User: The target is a thyroglobulin type-1 domain-containing protein from Pseudomonadota.

Target sequence: MKNLVLGMLLMPCLLWASDPQLSEQFITESIIQESIANYPRKCPCPYNLASNGAKCGRRSAYTRQNGYAPLCYSKDVTPAMIQGWKKRHLTNKPIQ

Starting nanobody, numbered sequentially like the target: EVQLVESGGGLVQPGGSLRLSCAASGRTFGLYAMAWFRQAPGQEREFVAGIVGPTDRTLYADSVRGRFTNSRDNSKNTLYLQMNSLRAEDTAVYYCAAAADPNRYQINNPNVYDYWGQGTLVTVSS

A model of the two together, with the target as the first chain:
């Protein structure tokens, strides 16, 4: 009659918090890295390194507004981008 | 489906100002980028100004930087272009464009945009 209920309540919450593949923070960072990789030259983002090893800073595409709009920070990522990432990476075929 | 309707074009003297509006309607949630393009007679459509993402980062063609201001009122799904210090070379049909695709980073490329308005004519003449 005692102590059998206690162990079941803790398990589900911990499992969800520890799965990095399902976290929106992980997906957001993956989206940003894809945007950086798709930029055709050096210096998409301010924190990237130029050929001389210095940070790109204000020379980055992000800051120069040169007709490219790479994603560099979490605030640049939308819910639609997160959904698009999930479609590309969590299923190899449509669930139809 | 998204529909875009431009307004605010007209005739203005050099040095004058105009404000263009682009009203977006339909399924406007999730639009990533909106932009203004223009086309003068006999020329290709060229990028003027863009606004992207939830933080409304703005981009400008070099020919308009410092004279034009791009802004967006997301509560009304409306894009604005304030045009100051207008010149004869600014004469064109101005088009509003929008993109939902979050993977398109080259904002000055017309092929990035899925939706287009019908255009509004701006004439700058002395």

Expert: Every structure and binding outcome here comes from computation, not experiment.

User: The first trial changes Y to N at position 32 in the binder's CDR1 and Y to S at position 105 in CDR3. Y32 touches target L71 and M81 and hydrogen-bonds to A69's backbone. Y105 touches target N38, Y39, P40 and Y68 and hydrogen-bonds to the backbones of N38 and A69. What happens?

Expert: Computed binding goes up sharply, making this the running best. N32 keeps only M81, while S105 touches A69 and retains their backbone hydrogen bond. Binder R65 gains a hydrogen bond to target Q65, and other contacts shift. A tyrosine may have fitted awkwardly, but neither replacement can be credited alone.

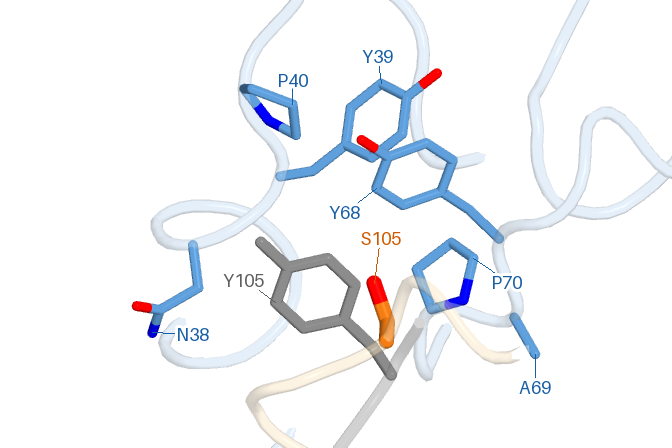
Y to S at position 105 near target N38, Y68 and A69, with the old side chain gray, the new orange and target residues blue. These views use one predicted model apiece and draw its polar contacts as dashes; the text counts only contacts that most of the models share.

User: What about P to Y at position 54 with L to P at position 59, both in CDR2? P54 rests against target D76 and T78, and L59 against Q65 and G67.

Expert: The pair brings a large predicted loss, with no reliable placement on the target. Removing one proline and introducing another could reshape the loop, though either might be responsible.

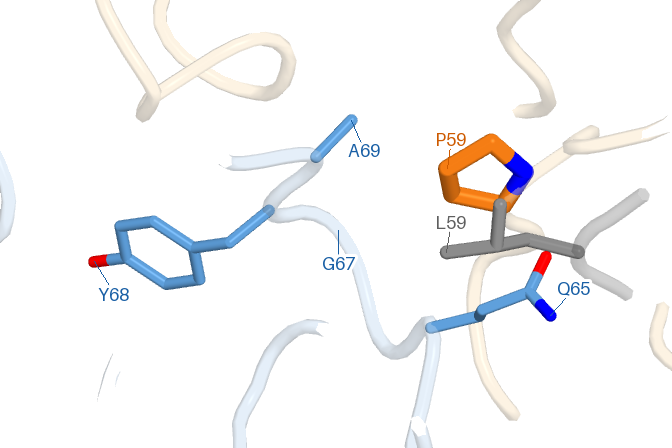
L to P at position 59, beside target Q65, G67, Y68 and A69.

User: And F to L at position 29? That CDR1 ring touches target P79 and A80.

Expert: It ranks about the same and is not kept. Leucine only grazes A80, suggesting the ring's contacts contribute little.

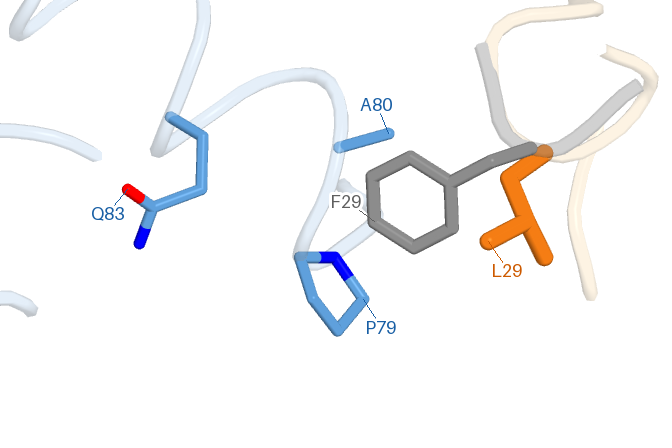
F to L at position 29, near target P79, A80 and Q83.

User: Next is S to I at position 105, where serine touches and hydrogen-bonds to target A69.

Expert: This is predicted to bind better and becomes the running best. Isoleucine keeps the backbone bond and nestles among target N38, Y39, Y68, A69 and P70, while binder N103 gains a backbone hydrogen bond to N38. A branched hydrocarbon probably fills this largely nonpolar patch better than serine.

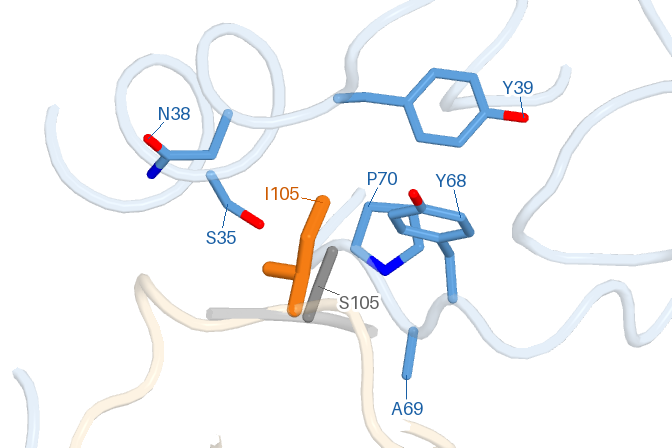
S to I at position 105, among target N38, Y39, Y68, A69 and P70.

User: How does R to L at position 57 fare? This CDR2 arginine lies against target Y62 and hydrogen-bonds to P70's backbone.

Expert: The calculation strongly disfavors it, so R57 stays. Leucine merely brushes target Y62 and A69. It is shorter and cannot donate a side-chain hydrogen bond, which likely explains the drop.

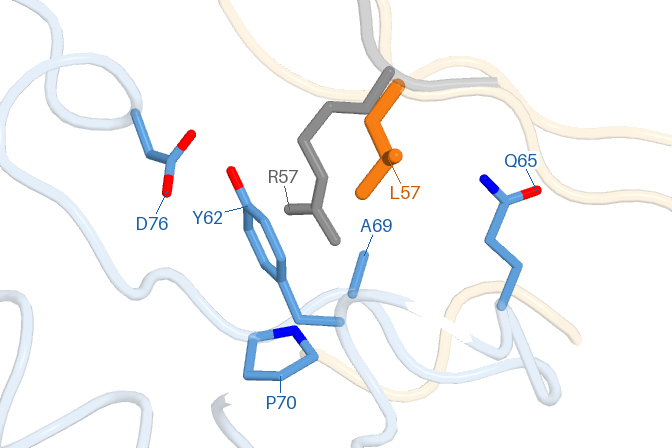
R to L at position 57, near target Y62, A69 and P70.

User: Suppose R to L at position 57 comes with T to Y at position 55. In CDR2, T55 touches target K75, while R57 meets Y62 and P70.

Expert: That ranks far worse than the running best, and no dependable bound arrangement emerges. L57 is already costly alone, so the tyrosine's own effect is unclear.

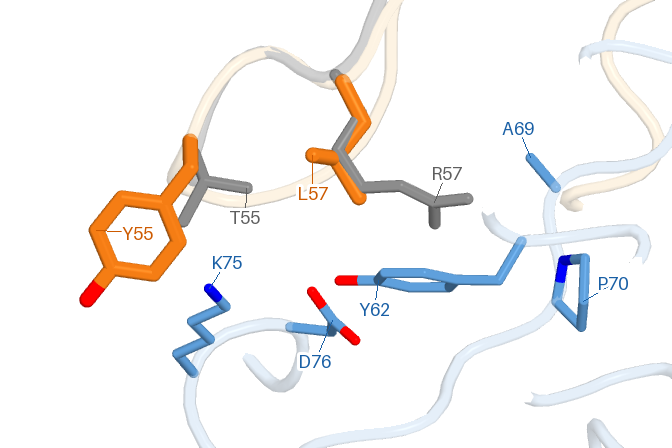
R to L at position 57 and T to Y at position 55, overlaid on the earlier pose near target Y62, P70 and K75.

User: What about N to L at position 103 in CDR3? Asparagine hydrogen-bonds to target E34 and, through its backbone, to N38.

Expert: Computed binding holds level, and N103 stays. Leucine keeps the backbone bond and leans on target E34 and S35, while binder N32 loses touch with M81. The new packing may offset the lost bond to E34.

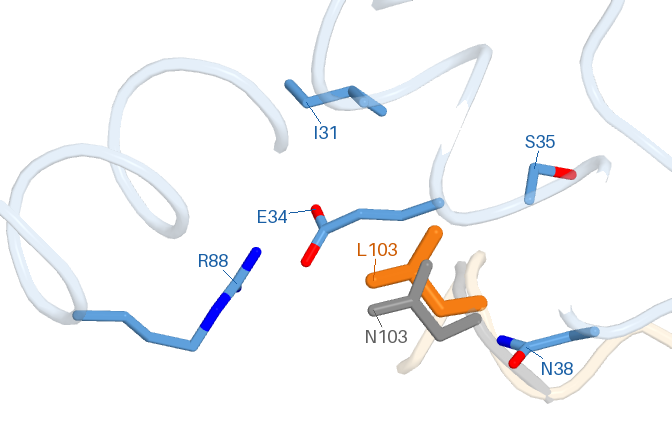
N to L at position 103, beside target E34, S35 and N38.

User: And Q to R at position 106, a CDR3 residue resting on target Y68?

Expert: There is no clear predicted change, so it is not adopted. Arginine rests on Y68 too, and its charge apparently adds little.

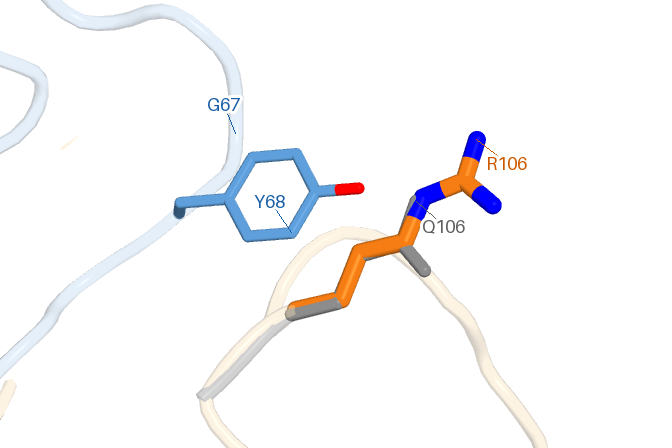
Q to R at position 106, next to target G67 and Y68.

User: Now take N to H at position 103 with I to R at position 105. N103 bonds to target E34 and N38, and I105 sits among N38, Y39, Y68, A69 and P70.

Expert: Computed binding goes down steeply, and neither is kept. H103 makes no lasting contact. R105 hydrogen-bonds to target A69's backbone and touches P70 and L71, but leaves N38, Y39 and Y68. Losing hold around N38 may be the cause, though the blame cannot be divided.

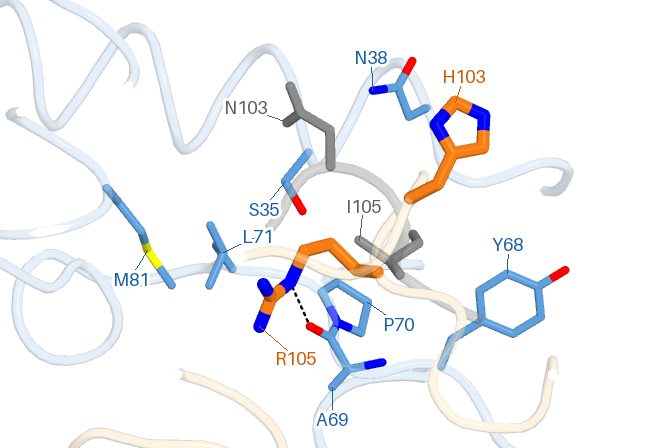
N to H at position 103 and I to R at position 105, near target N38, A69, P70 and L71.

User: What of I to D at position 105 alone, in that same patch around target Y68 and P70?

Expert: It is predicted to bind much worse, with no credible pose. Burying a negative charge against aromatic rings and proline is probably costly, since aspartate must shed water without a compensating partner.

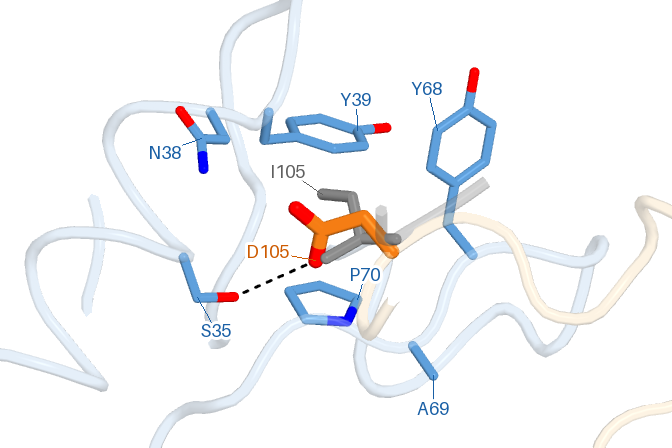
I to D at position 105, among target N38, Y39, Y68 and P70.

User: The next trial is R to F at position 57, again the arginine contacting target Y62 and P70.

Expert: A large predicted loss follows, and the binder's placement is uncertain. A ring could in principle stack on Y62, but like leucine it lacks arginine's charge and hydrogen-bond donors.

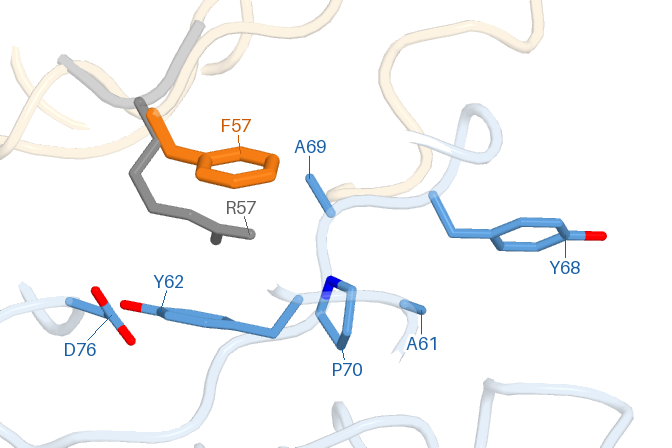
R to F at position 57, overlaid on the earlier pose near target Y62, P70 and D76.

User: And R to K at position 57, starting from those same contacts?

Expert: Lysine ranks about even, so the running best keeps arginine. K57 lies against target Y62 and hydrogen-bonds to its backbone instead of P70's. Taken with leucine and phenylalanine, this suggests a need for a long, positive donor, with some freedom in its partner.

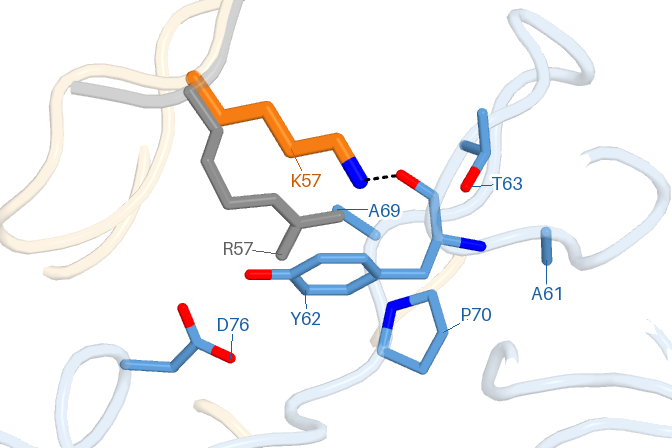
R to K at position 57, near target Y62, P70 and D76.

User: How about A to G at position 100 with I to Y at position 105? A100, in CDR3, has no persistent target contact, while I105 fills the patch between target N38 and P70.

Expert: The pair is heavily disfavored by the calculation. G100 also stays off the target. Y105 keeps the A69 backbone bond but touches S35 and L71 instead of isoleucine's partners, and binder N103 loses its bonds to E34 and N38. The ring may be too bulky, or glycine may loosen the loop.

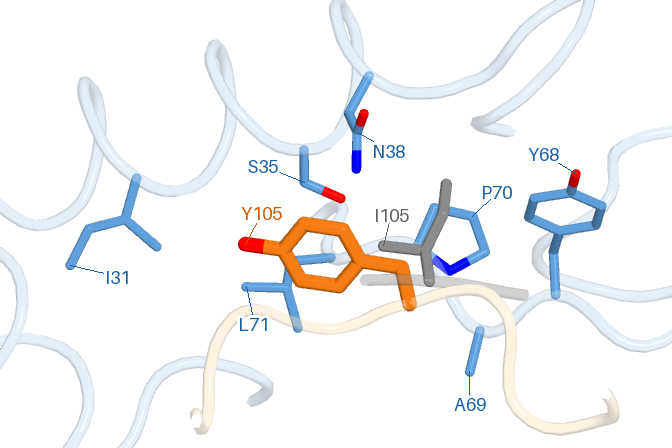
I to Y at position 105, near target S35, N38, A69 and L71.

User: What if I to Y at position 105 accompanies V to I at position 52? V52, in CDR2, touches target A69, as does I105 within its patch.

Expert: This also ranks far worse, and no trustworthy complex is predicted. Both enlarge side chains beside A69, so crowding is plausible. Tyrosine is common to both pairs, but is not isolated in either.

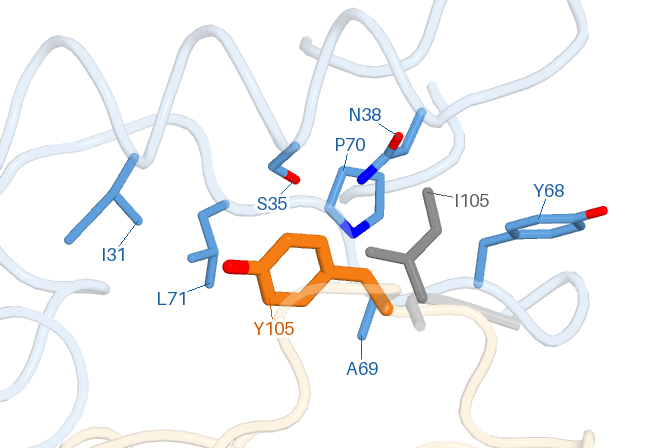
I to Y at position 105, with target Y68, A69, P70 and L71.

User: Then N to V at position 103, where asparagine bonds to target E34 and N38?

Expert: Computed binding is essentially unchanged, and asparagine remains. Like leucine, valine touches target E34 and S35 and preserves the backbone bond to N38, so the side-chain bond appears dispensable.

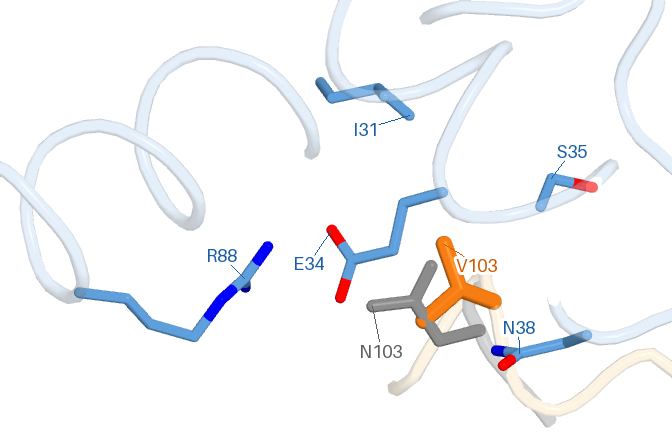
N to V at position 103, beside target E34, S35 and N38.

User: And N to W at position 32, where asparagine touches only target M81?

Expert: That gives a predicted gain and becomes the running best. Tryptophan reaches target L71 as well as M81, and its broad ring probably covers these hydrophobic side chains better.

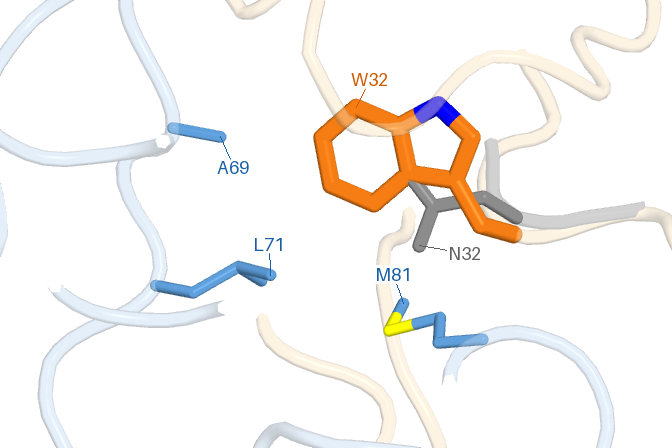
N to W at position 32, near target A69, L71 and M81.

User: Which design is best overall?

Expert: The one from that last trial, which carries Y to W at position 32 and Y to I at position 105 relative to the start. It ranks far better than the starting nanobody, with a confidently predicted interface.

Final sequence: EVQLVESGGGLVQPGGSLRLSCAASGRTFGLWAMAWFRQAPGQEREFVAGIVGPTDRTLYADSVRGRFTNSRDNSKNTLYLQMNSLRAEDTAVYYCAAAADPNRIQINNPNVYDYWGQGTLVTVSS

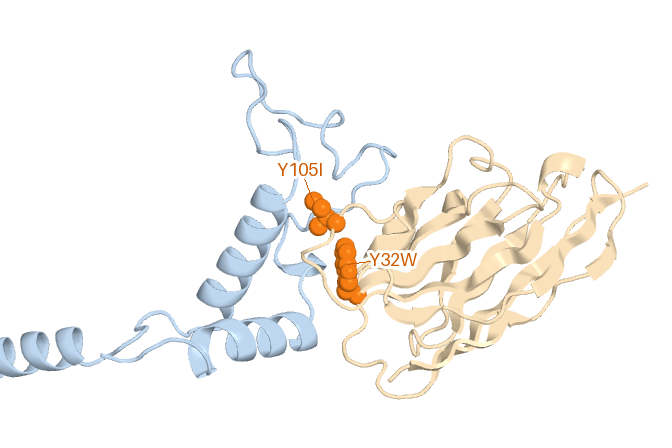
The final complex, with the target pale blue, the binder pale orange and the changed side chains as orange spheres.

User: What does this target want from a binder?

Expert: The predictions favor a CDR3 that pairs backbone to backbone with the target, binder I105 with A69 and binder I107 and N108 with G67. They favor a medium-sized hydrophobic side chain at binder position 105, tryptophan over asparagine at 32 to cover target L71 and M81, and arginine or lysine at 57 beside target Y62. Binder positions 29, 103 and 106 tolerate some variation without predicted gain.

They argue against leucine or phenylalanine at 57 and aspartate at 105. Arginine or tyrosine at 105 and the replacements at 52, 54, 55, 59 and 100 also warrant caution, though those are disfavored only in combinations.